Interviewer: The target is a DUF234 domain-containing protein from Actinomycetes, with this sequence: MLEAVGSGERTFSTIAAQAGGAGALPSGTLSPLLHTLQTKRILATDLPLSTKPDTKNKRYRIADPYLRFWLAFLQRGIPLIERGRGDLALERIERSWTTWRGRAVEPVIRESLLRLLPDDRWPHTEAVGGWWNRQNNPEIDLIGADREPVAGTVHFIGSIKWLESHPFGRREYDALARDMLAVPGAEPDTPLVAVSRCGVEDDLPLAAHWGPEDLLRAWQ

The starting nanobody, numbered sequentially along its chain, is: QVQLQESGGGLVQAGGSLRLSCTYSGQTSSIYSVGWFRQAPGKERETVATIGFFNGITQYADAVKGRFTISRDNAKDTVYLEMNSLKPEDTAVYYCASKSYSSRTREFTNWGQGTQVTVSS

The two are predicted to dock like this:
Amino acid sequence: MLEAVGSGERTFSTIAAQAGGAGALPSGTLSPLLHTLQTKRILATDLPLSTKPDTKNKRYRIADPYLRFWLAFLQRGIPLIERGRGDLALERIERSWTTWRGRAVEPVIRESLLRLLPDDRWPHTEAVGGWWNRQNNPEIDLIGADREPVAGTVHFIGSIKWLESHPFGRREYDALARDMLAVPGAEPDTPLVAVSRCGVEDDLPLAAHWGPEDLLRAWQ
Amino acid sequence: QVQLQESGGGLVQAGGSLRLSCTYSGQTSSIYSVGWFRQAPGKERETVATIGFFNGITQYADAVKGRFTISRDNAKDTVYLEMNSLKPEDTAVYYCASKSYSSRTREFTNWGQGTQVTVSS
Repeated sequence: MLEAVGSGERTFSTIAAQAGGAGALPSGTLSPLLHTLQTKRILATDLPLSTKPDTKNKRYRIADPYLRFWLAFLQRGIPLIERGRGDLALERIERSWTTWRGRAVEPVIRESLLRLLPDDRWPHTEAVGGWWNRQNNPEIDLIGADREPVAGTVHFIGSIKWLESHPFGRREYDALARDMLAVPGAEPDTPLVAVSRCGVEDDLPLAAHWGPEDLLRAWQ
Repeated sequence: QVQLQESGGGLVQAGGSLRLSCTYSGQTSSIYSVGWFRQAPGKERETVATIGFFNGITQYADAVKGRFTISRDNAKDTVYLEMNSLKPEDTAVYYCASKSYSSRTREFTNWGQGTQVTVSS
């Protein structure tokens, strides 16, 4: 079960299928195990944040980033390393590194924003989450709201661009502006924001953006 | 507080044009949307047009689409409603209102006093 979550499976059904081999692990077996690991704070859970209740699209993640990295790469690489083929284990890490880093950084960025908010610009934003549907298309990286897990009001919608060495630009903005309308509680005039490691292009119609220095202040 | 002041209303013949102005002042940096609304005698207030301050997206009621244009002049802290091809059915008190992200909700919470538009036969 932890291996399924560690390798990237994050929904009840996909974890059940991966952990159960040829058949899905029975729900009566998996549900108590997931609950126990959440209670022990080994797993964290996330719900889509919007004005619509959604307990069906719950996602599970490994709470500890080190354990997550070990389950994704190191545990599965042990047989290769033992055969003197650590080069193949490293190649697997390198191929998946960008995707893995993206999923690892998003919870940290959301926690950073939670520590910075509410502020003078967002005086009623007390929750920060993400939003997704069953198809995972679209997925929204940032939802700022008055409360969670079900918002009364969505205050902003945003994207995270952390992996690339170029700024958040018009292409990313246009995708966000298109995809935001899928979020329950979004309107065409909902403020759009970005979190970007390498800044934002000039003249994008963002209500706010945060960079590395802004996020570091959350941990001081 | 945000304060809104409408101007430019008046009497006009059918087929004519008017331009309404909504000047906003006070805590204007918190405004992210402005709308024009109208209320005819005996009817409920209805949305005419809205403009988002960050993205410039405009929305129009079906009854005015193609005839009315909402626009913003940041330098003058003013939102305009350009009304063309006016019809007697457009006769109403016109209000502007704003949304602020300092508000707990996403409703229009700050309203002007209104300006009368009368379109004669």

Designer: All structures and effects here are computed predictions about the binding interface, not measurements.

Interviewer: What does G52A do? The binder's Gly52, in CDR2, only grazes the target's Asp189.

Designer: The predicted effect is positive. Ala52 packs against Asp189, as the binder's Arg106 now does too. The added methyl probably fills a small gap. This mutant becomes the current lead.

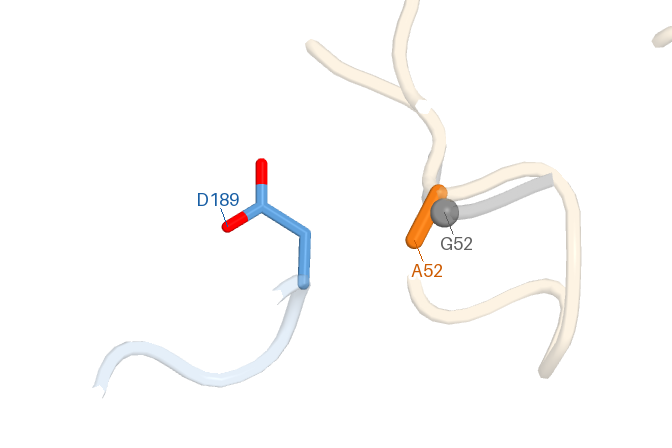
G52A beside the target's Asp189, with the old side chain in gray, the new one in orange and target residues in blue. Each close-up shows one of several predicted models, with close polar atoms joined by dashes; a bond that most other predictions lack is treated as absent in the text.

Interviewer: And T109G, at a CDR3 threonine with no lasting target contact?

Designer: The predicted effect is neutral, so the lead stands. Glycine makes no lasting contact either. The binder's Asn55 loses its hydrogen bond to the backbone of the target's Pro188, apparently at little cost.

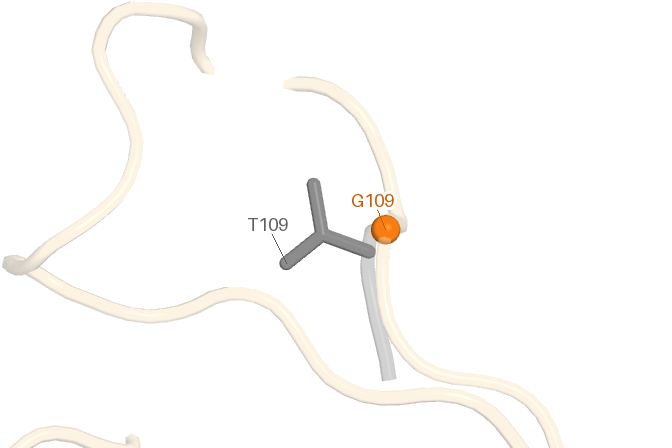
T109G, with no target residue near enough to draw.

Interviewer: Ser103, in CDR3, brushes the target's His124 and His155. What about S103R?

Designer: That has a negative predicted effect and is dropped. Arginine only skims His124. The binder's Arg104 loses its hydrogen bond to that histidine, while its Phe54 and Tyr101 lose packing on the target's Pro205 and Ala207, respectively. The longer side chain may unsettle the fit.

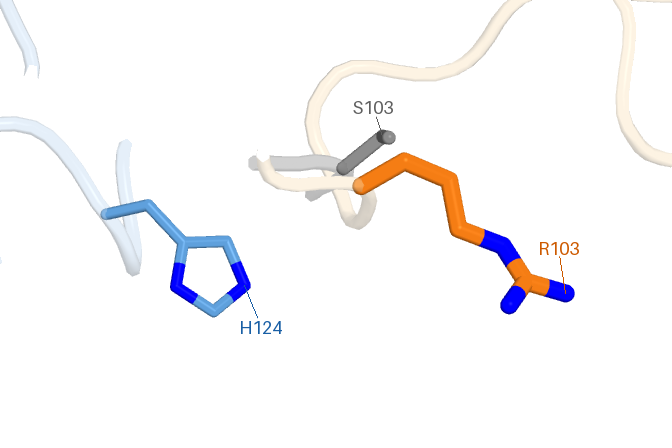
S103R near the target's His124.

Interviewer: The next mutant pairs S29Y with R104F. Ser29, in CDR1, has no stable contact. Arg104, in CDR3, packs and hydrogen-bonds with the target's His124, and makes a backbone hydrogen bond to its His155.

Designer: The predicted effect is strongly negative. Tyr29 reaches the target's Asp120, and Phe104 still lies against His124, but its backbone bond goes to the target's Thr153 instead. The binder's Ser33, Tyr101 and Arg106 all lose packing. CDR3 may shift, though neither substitution can be singled out. Both are discarded.

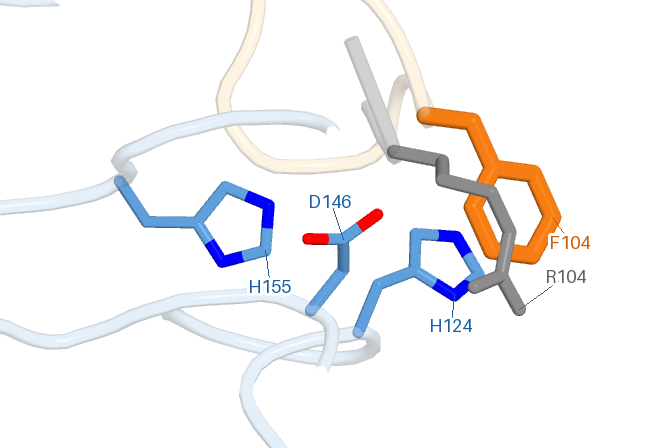
R104F among the target's His124, Asp146 and His155.

Interviewer: How about I57Y with T105L? Ile57, in CDR2, lightly touches the target's Pro188, and Thr105, in CDR3, its Thr153.

Designer: Together they have a strongly negative predicted effect, so the lead is unchanged. Tyr57 packs on Pro188, Leu105 only grazes Thr153, and the binder's Arg106 stops packing on the target's Asp189. These modest changes don't explain so large a drop.

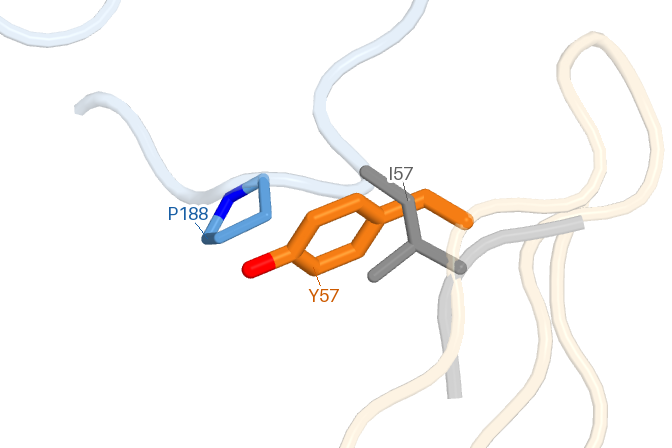
I57Y beside the target's Pro188.

Interviewer: What does S29T do at that CDR1 serine with no stable contact?

Designer: Its predicted effect is negligible, and it isn't kept. Threonine also stays clear of the target, so its extra methyl presumably has nothing to pack against.

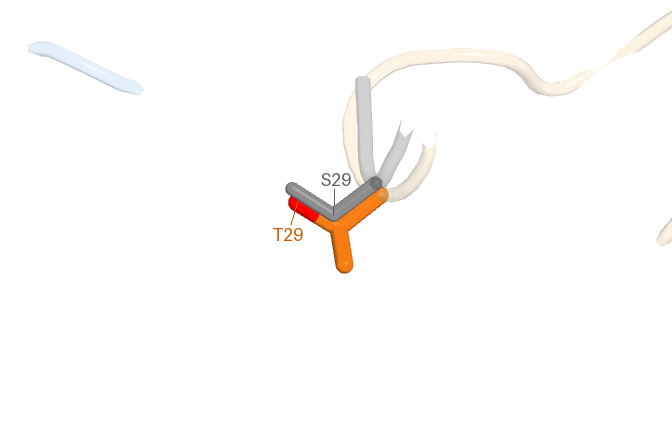
S29T, with no target residue within drawing range.

Interviewer: Tyr32, also in CDR1, rests on the target's Pro191. What if Y32F removes its hydroxyl?

Designer: The predicted effect is neutral, and tyrosine stays. Phe32 packs on both Pro191 and the target's Asp189. Elsewhere the binder's Phe54 and Arg106 change their packing, while its Asn55 and Arg104 lose hydrogen bonds. The gains and losses may cancel, and the hydroxyl seems dispensable.

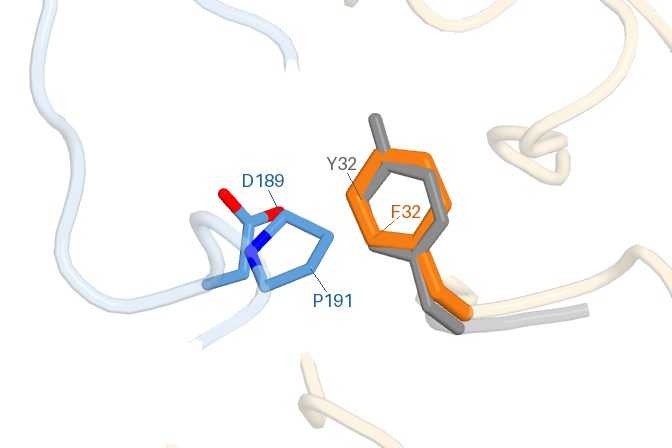
Y32F by the target's Asp189 and Pro191.

Interviewer: And R104K, at the arginine that hydrogen-bonds to the target's His124 and His155?

Designer: Neutral is the predicted effect here too, so the lead keeps arginine. Lysine retains the packing on His124 and the backbone bond to His155, losing only the hydrogen bond to His124. That suggests a long side chain and a well-placed backbone do most of the work.

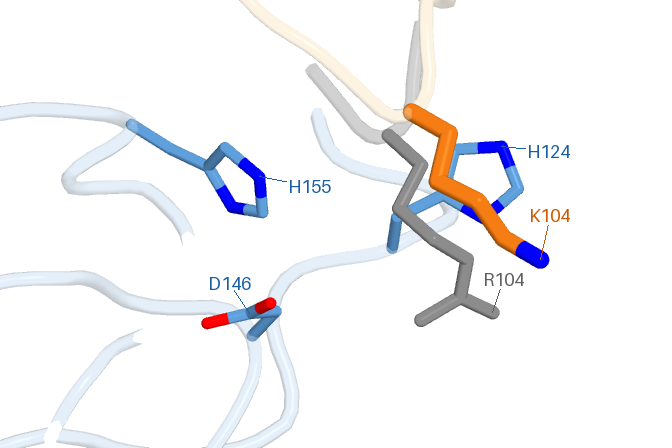
R104K with the target's His124, Asp146 and His155.

Interviewer: What about Y32K plus A52P? Tyr32 sits against the target's Pro191, and Ala52 against its Asp189.

Designer: The predicted effect is severely negative, and the pair is rejected. No reliable binding arrangement emerges, so there are no new contacts to read. Lysine removes an aromatic ring and proline constrains the CDR2 backbone. Either or both could be responsible.

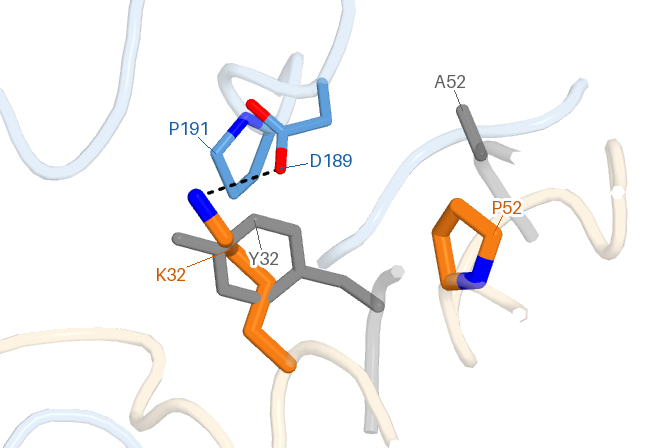
Y32K and A52P near the target's Asp189 and Pro191.

Interviewer: Gln59, in CDR2, just reaches the target's Pro188. How does Q59L fare?

Designer: With a neutral predicted effect, it isn't carried forward. Leucine makes no lasting contact, and the binder's Arg106 loses its packing on the target's Asp189. Position 59 seems too peripheral for hydrophobicity to help.

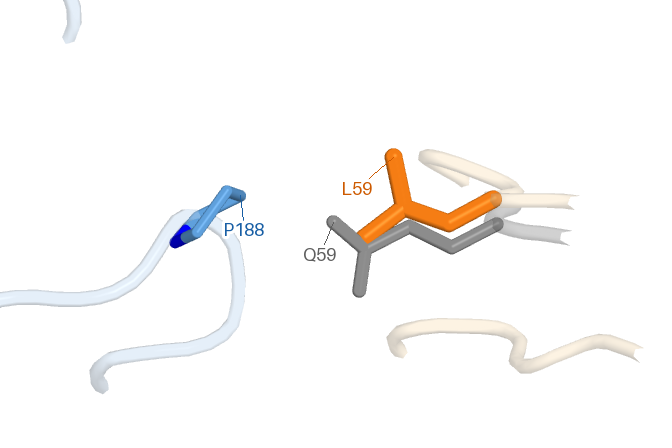
Q59L near the target's Pro188.

Interviewer: Take R106G with E107G, both in CDR3. Arg106 forms salt bridges with the target's Glu187 and Asp189, hydrogen-bonds to its Thr190, and packs on its Thr153, Asp189 and Thr190. Glu107 has no stable target contact.

Designer: This pair has a strongly negative predicted effect and is set aside. The nanobody can't be placed on the target with confidence. Losing the arginine's contacts may matter, but adjacent glycines could also make the loop too floppy.

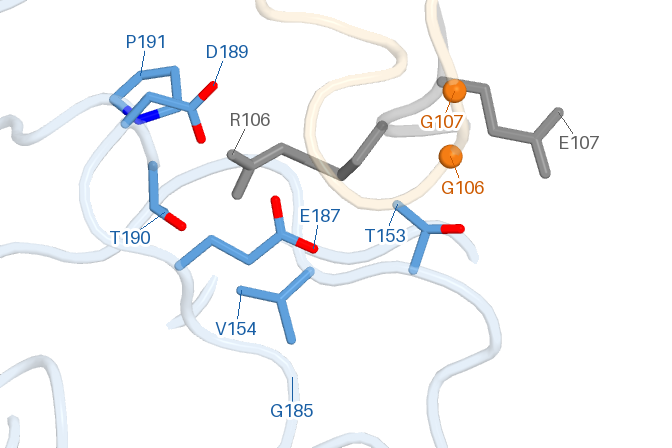
R106G and E107G laid onto the earlier design's pose, near target residues including Thr153, Glu187, Asp189 and Thr190.

Interviewer: And R106N alone, at that same salt-bridging arginine?

Designer: The predicted effect is positive, making this the current lead. Asn106 packs on the target's Thr153 and hydrogen-bonds to its Glu187. The binder's Lys99 adds packing on the target's Asp189, and its Asn55 switches its hydrogen bond from the target's Pro188 to Tyr173, although the binder's Phe54 loses the target's Pro205. So the arginine's salt bridges aren't essential. Lys99 already pairs with both acidic residues in the starting design, and a smaller polar neighbor may let it settle closer.

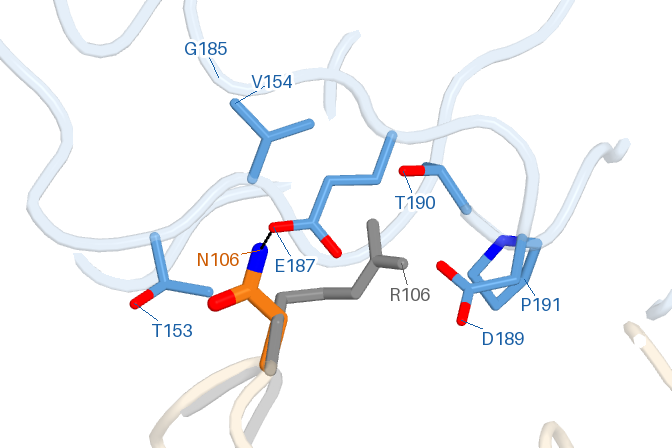
R106N among target residues including Thr153, Glu187, Asp189 and Thr190.

Interviewer: What about N55S with Y101F? Asn55, in CDR2, bonds to the target's Tyr173 and packs on its Pro205. Tyr101, in CDR3, packs against the target's Arg121, Trp122, Pro191 and Ala207.

Designer: For this mutant the predicted effect is positive, and it takes over as the current lead. Phe101 keeps all those partners, while Ser55 only skims the target's Tyr173, Pro188 and Pro205. The binder's Phe54 regains Pro205, and its Arg104 loses the hydrogen bond to the target's His124. Phenylalanine may suit that largely nonpolar patch, or serine may give Phe54 room, but their contributions can't be separated.

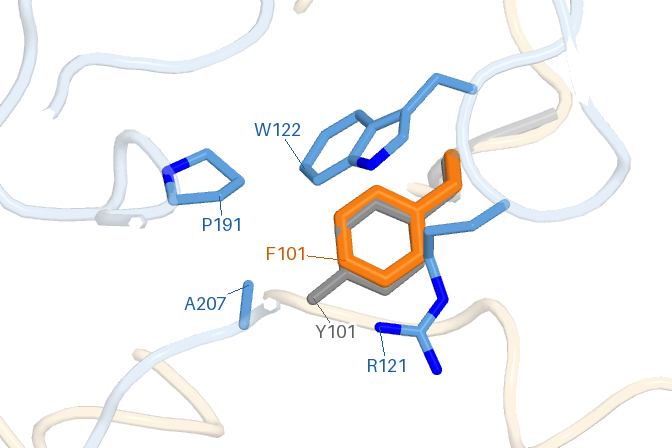
Y101F against the target's Arg121, Trp122, Pro191 and Ala207.

Interviewer: Ser103 still grazes the target's His124. What does S103W do?

Designer: Its predicted effect is negative, so serine stays. Tryptophan makes only slight contact with His124, which doesn't explain the decline. Since arginine also fares worse here, this part of the loop probably prefers a small residue.

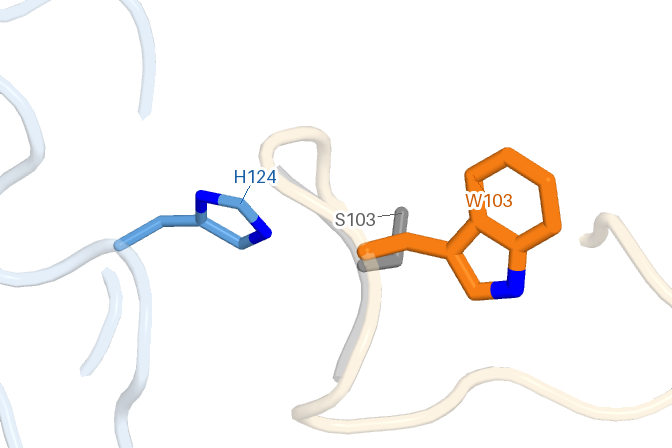
S103W near the target's His124.

Interviewer: And F54M with S55Y, in CDR2? Phe54 lies against the target's Pro205, Leu206 and Ala207, while Ser55 brushes its Tyr173, Pro188 and Pro205.

Designer: The predicted effect comes out negative, and neither is kept. Met54 packs on Pro205, Ala207 and the target's Pro191 but loses Leu206, and Tyr55 packs on Tyr173. The binder's Arg104 regains its bond to the target's His124, while its Gln59 loses packing on Pro188. Methionine may fit less well than a flat ring, or tyrosine may crowd the loop.

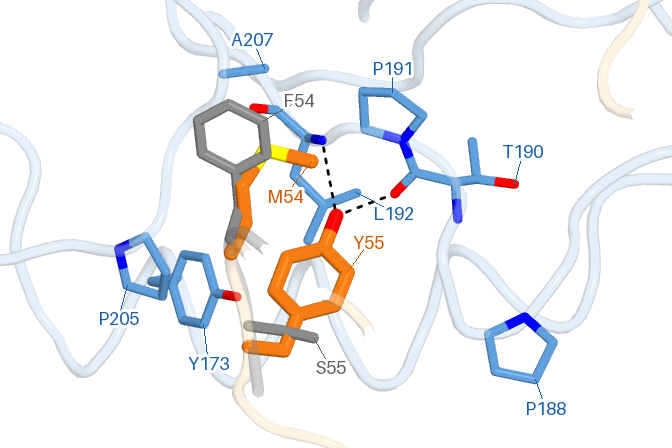
F54M and S55Y among target residues including Tyr173, Pro191, Pro205 and Ala207.

Interviewer: What about A52Y, where the alanine packs on the target's Asp189?

Designer: The predicted effect is sharply negative, with no dependable model of the complex, so alanine stays. A space that accommodates a methyl probably can't hold a tyrosine ring.

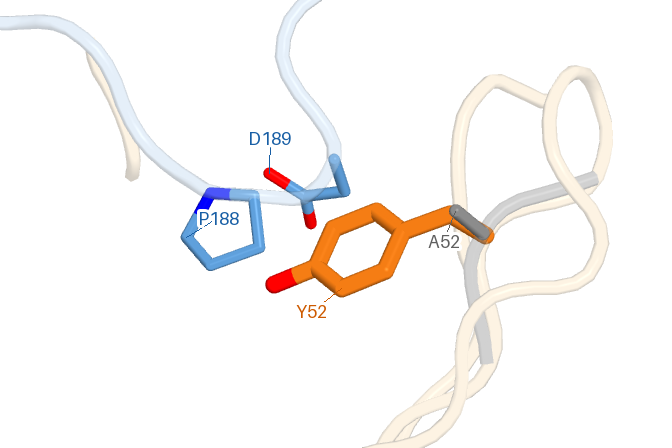
A52Y laid onto the earlier design's pose, beside the target's Pro188 and Asp189.

Interviewer: Which design is best overall?

Designer: The current lead, carrying G52A, N55S, Y101F and R106N. Its interface is confidently modelled, and its predicted effect relative to the start is strongly positive. Its sequence is: QVQLQESGGGLVQAGGSLRLSCTYSGQTSSIYSVGWFRQAPGKERETVATIAFFSGITQYADAVKGRFTISRDNAKDTVYLEMNSLKPEDTAVYYCASKSFSSRTNEFTNWGQGTQVTVSS

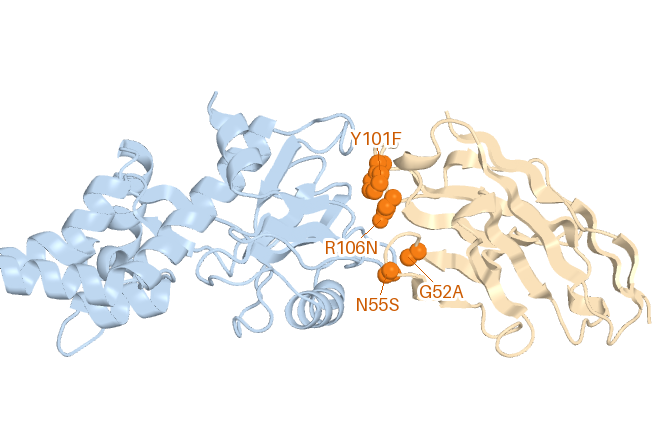
The whole final complex, with the target in pale blue, the binder in pale orange and side chains that differ from the start as orange spheres.

Interviewer: So what does this target want from a binder?

Designer: The predictions favor a close fit around the target's Asp189. On the binder, that means Ser33 to hydrogen-bond with it, a small Ala52 to pack against it, and a positively charged Lys99 to pair with it and the target's Glu187. Nearby, a compact, polar Asn106 against the target's Thr153 does better than arginine.

They also favor aromatic rings on the binder: tyrosine or phenylalanine at 32 against the target's Pro191, Phe54 on its Pro205 to Ala207 stretch, and Phe101 among its Arg121, Trp122, Pro191 and Ala207, with Phe101 favored in combination with a small Ser55. The binder's Ser102 and Arg104 make backbone hydrogen bonds to the target's His124 and His155, respectively, and lysine serves equally at 104.

They disfavor bulky side chains at binder positions 52 and 103, and glycines at both 106 and 107. Adding aromatic contacts at the edges, through 29, 55 or 57, brings no gain in the combinations tried.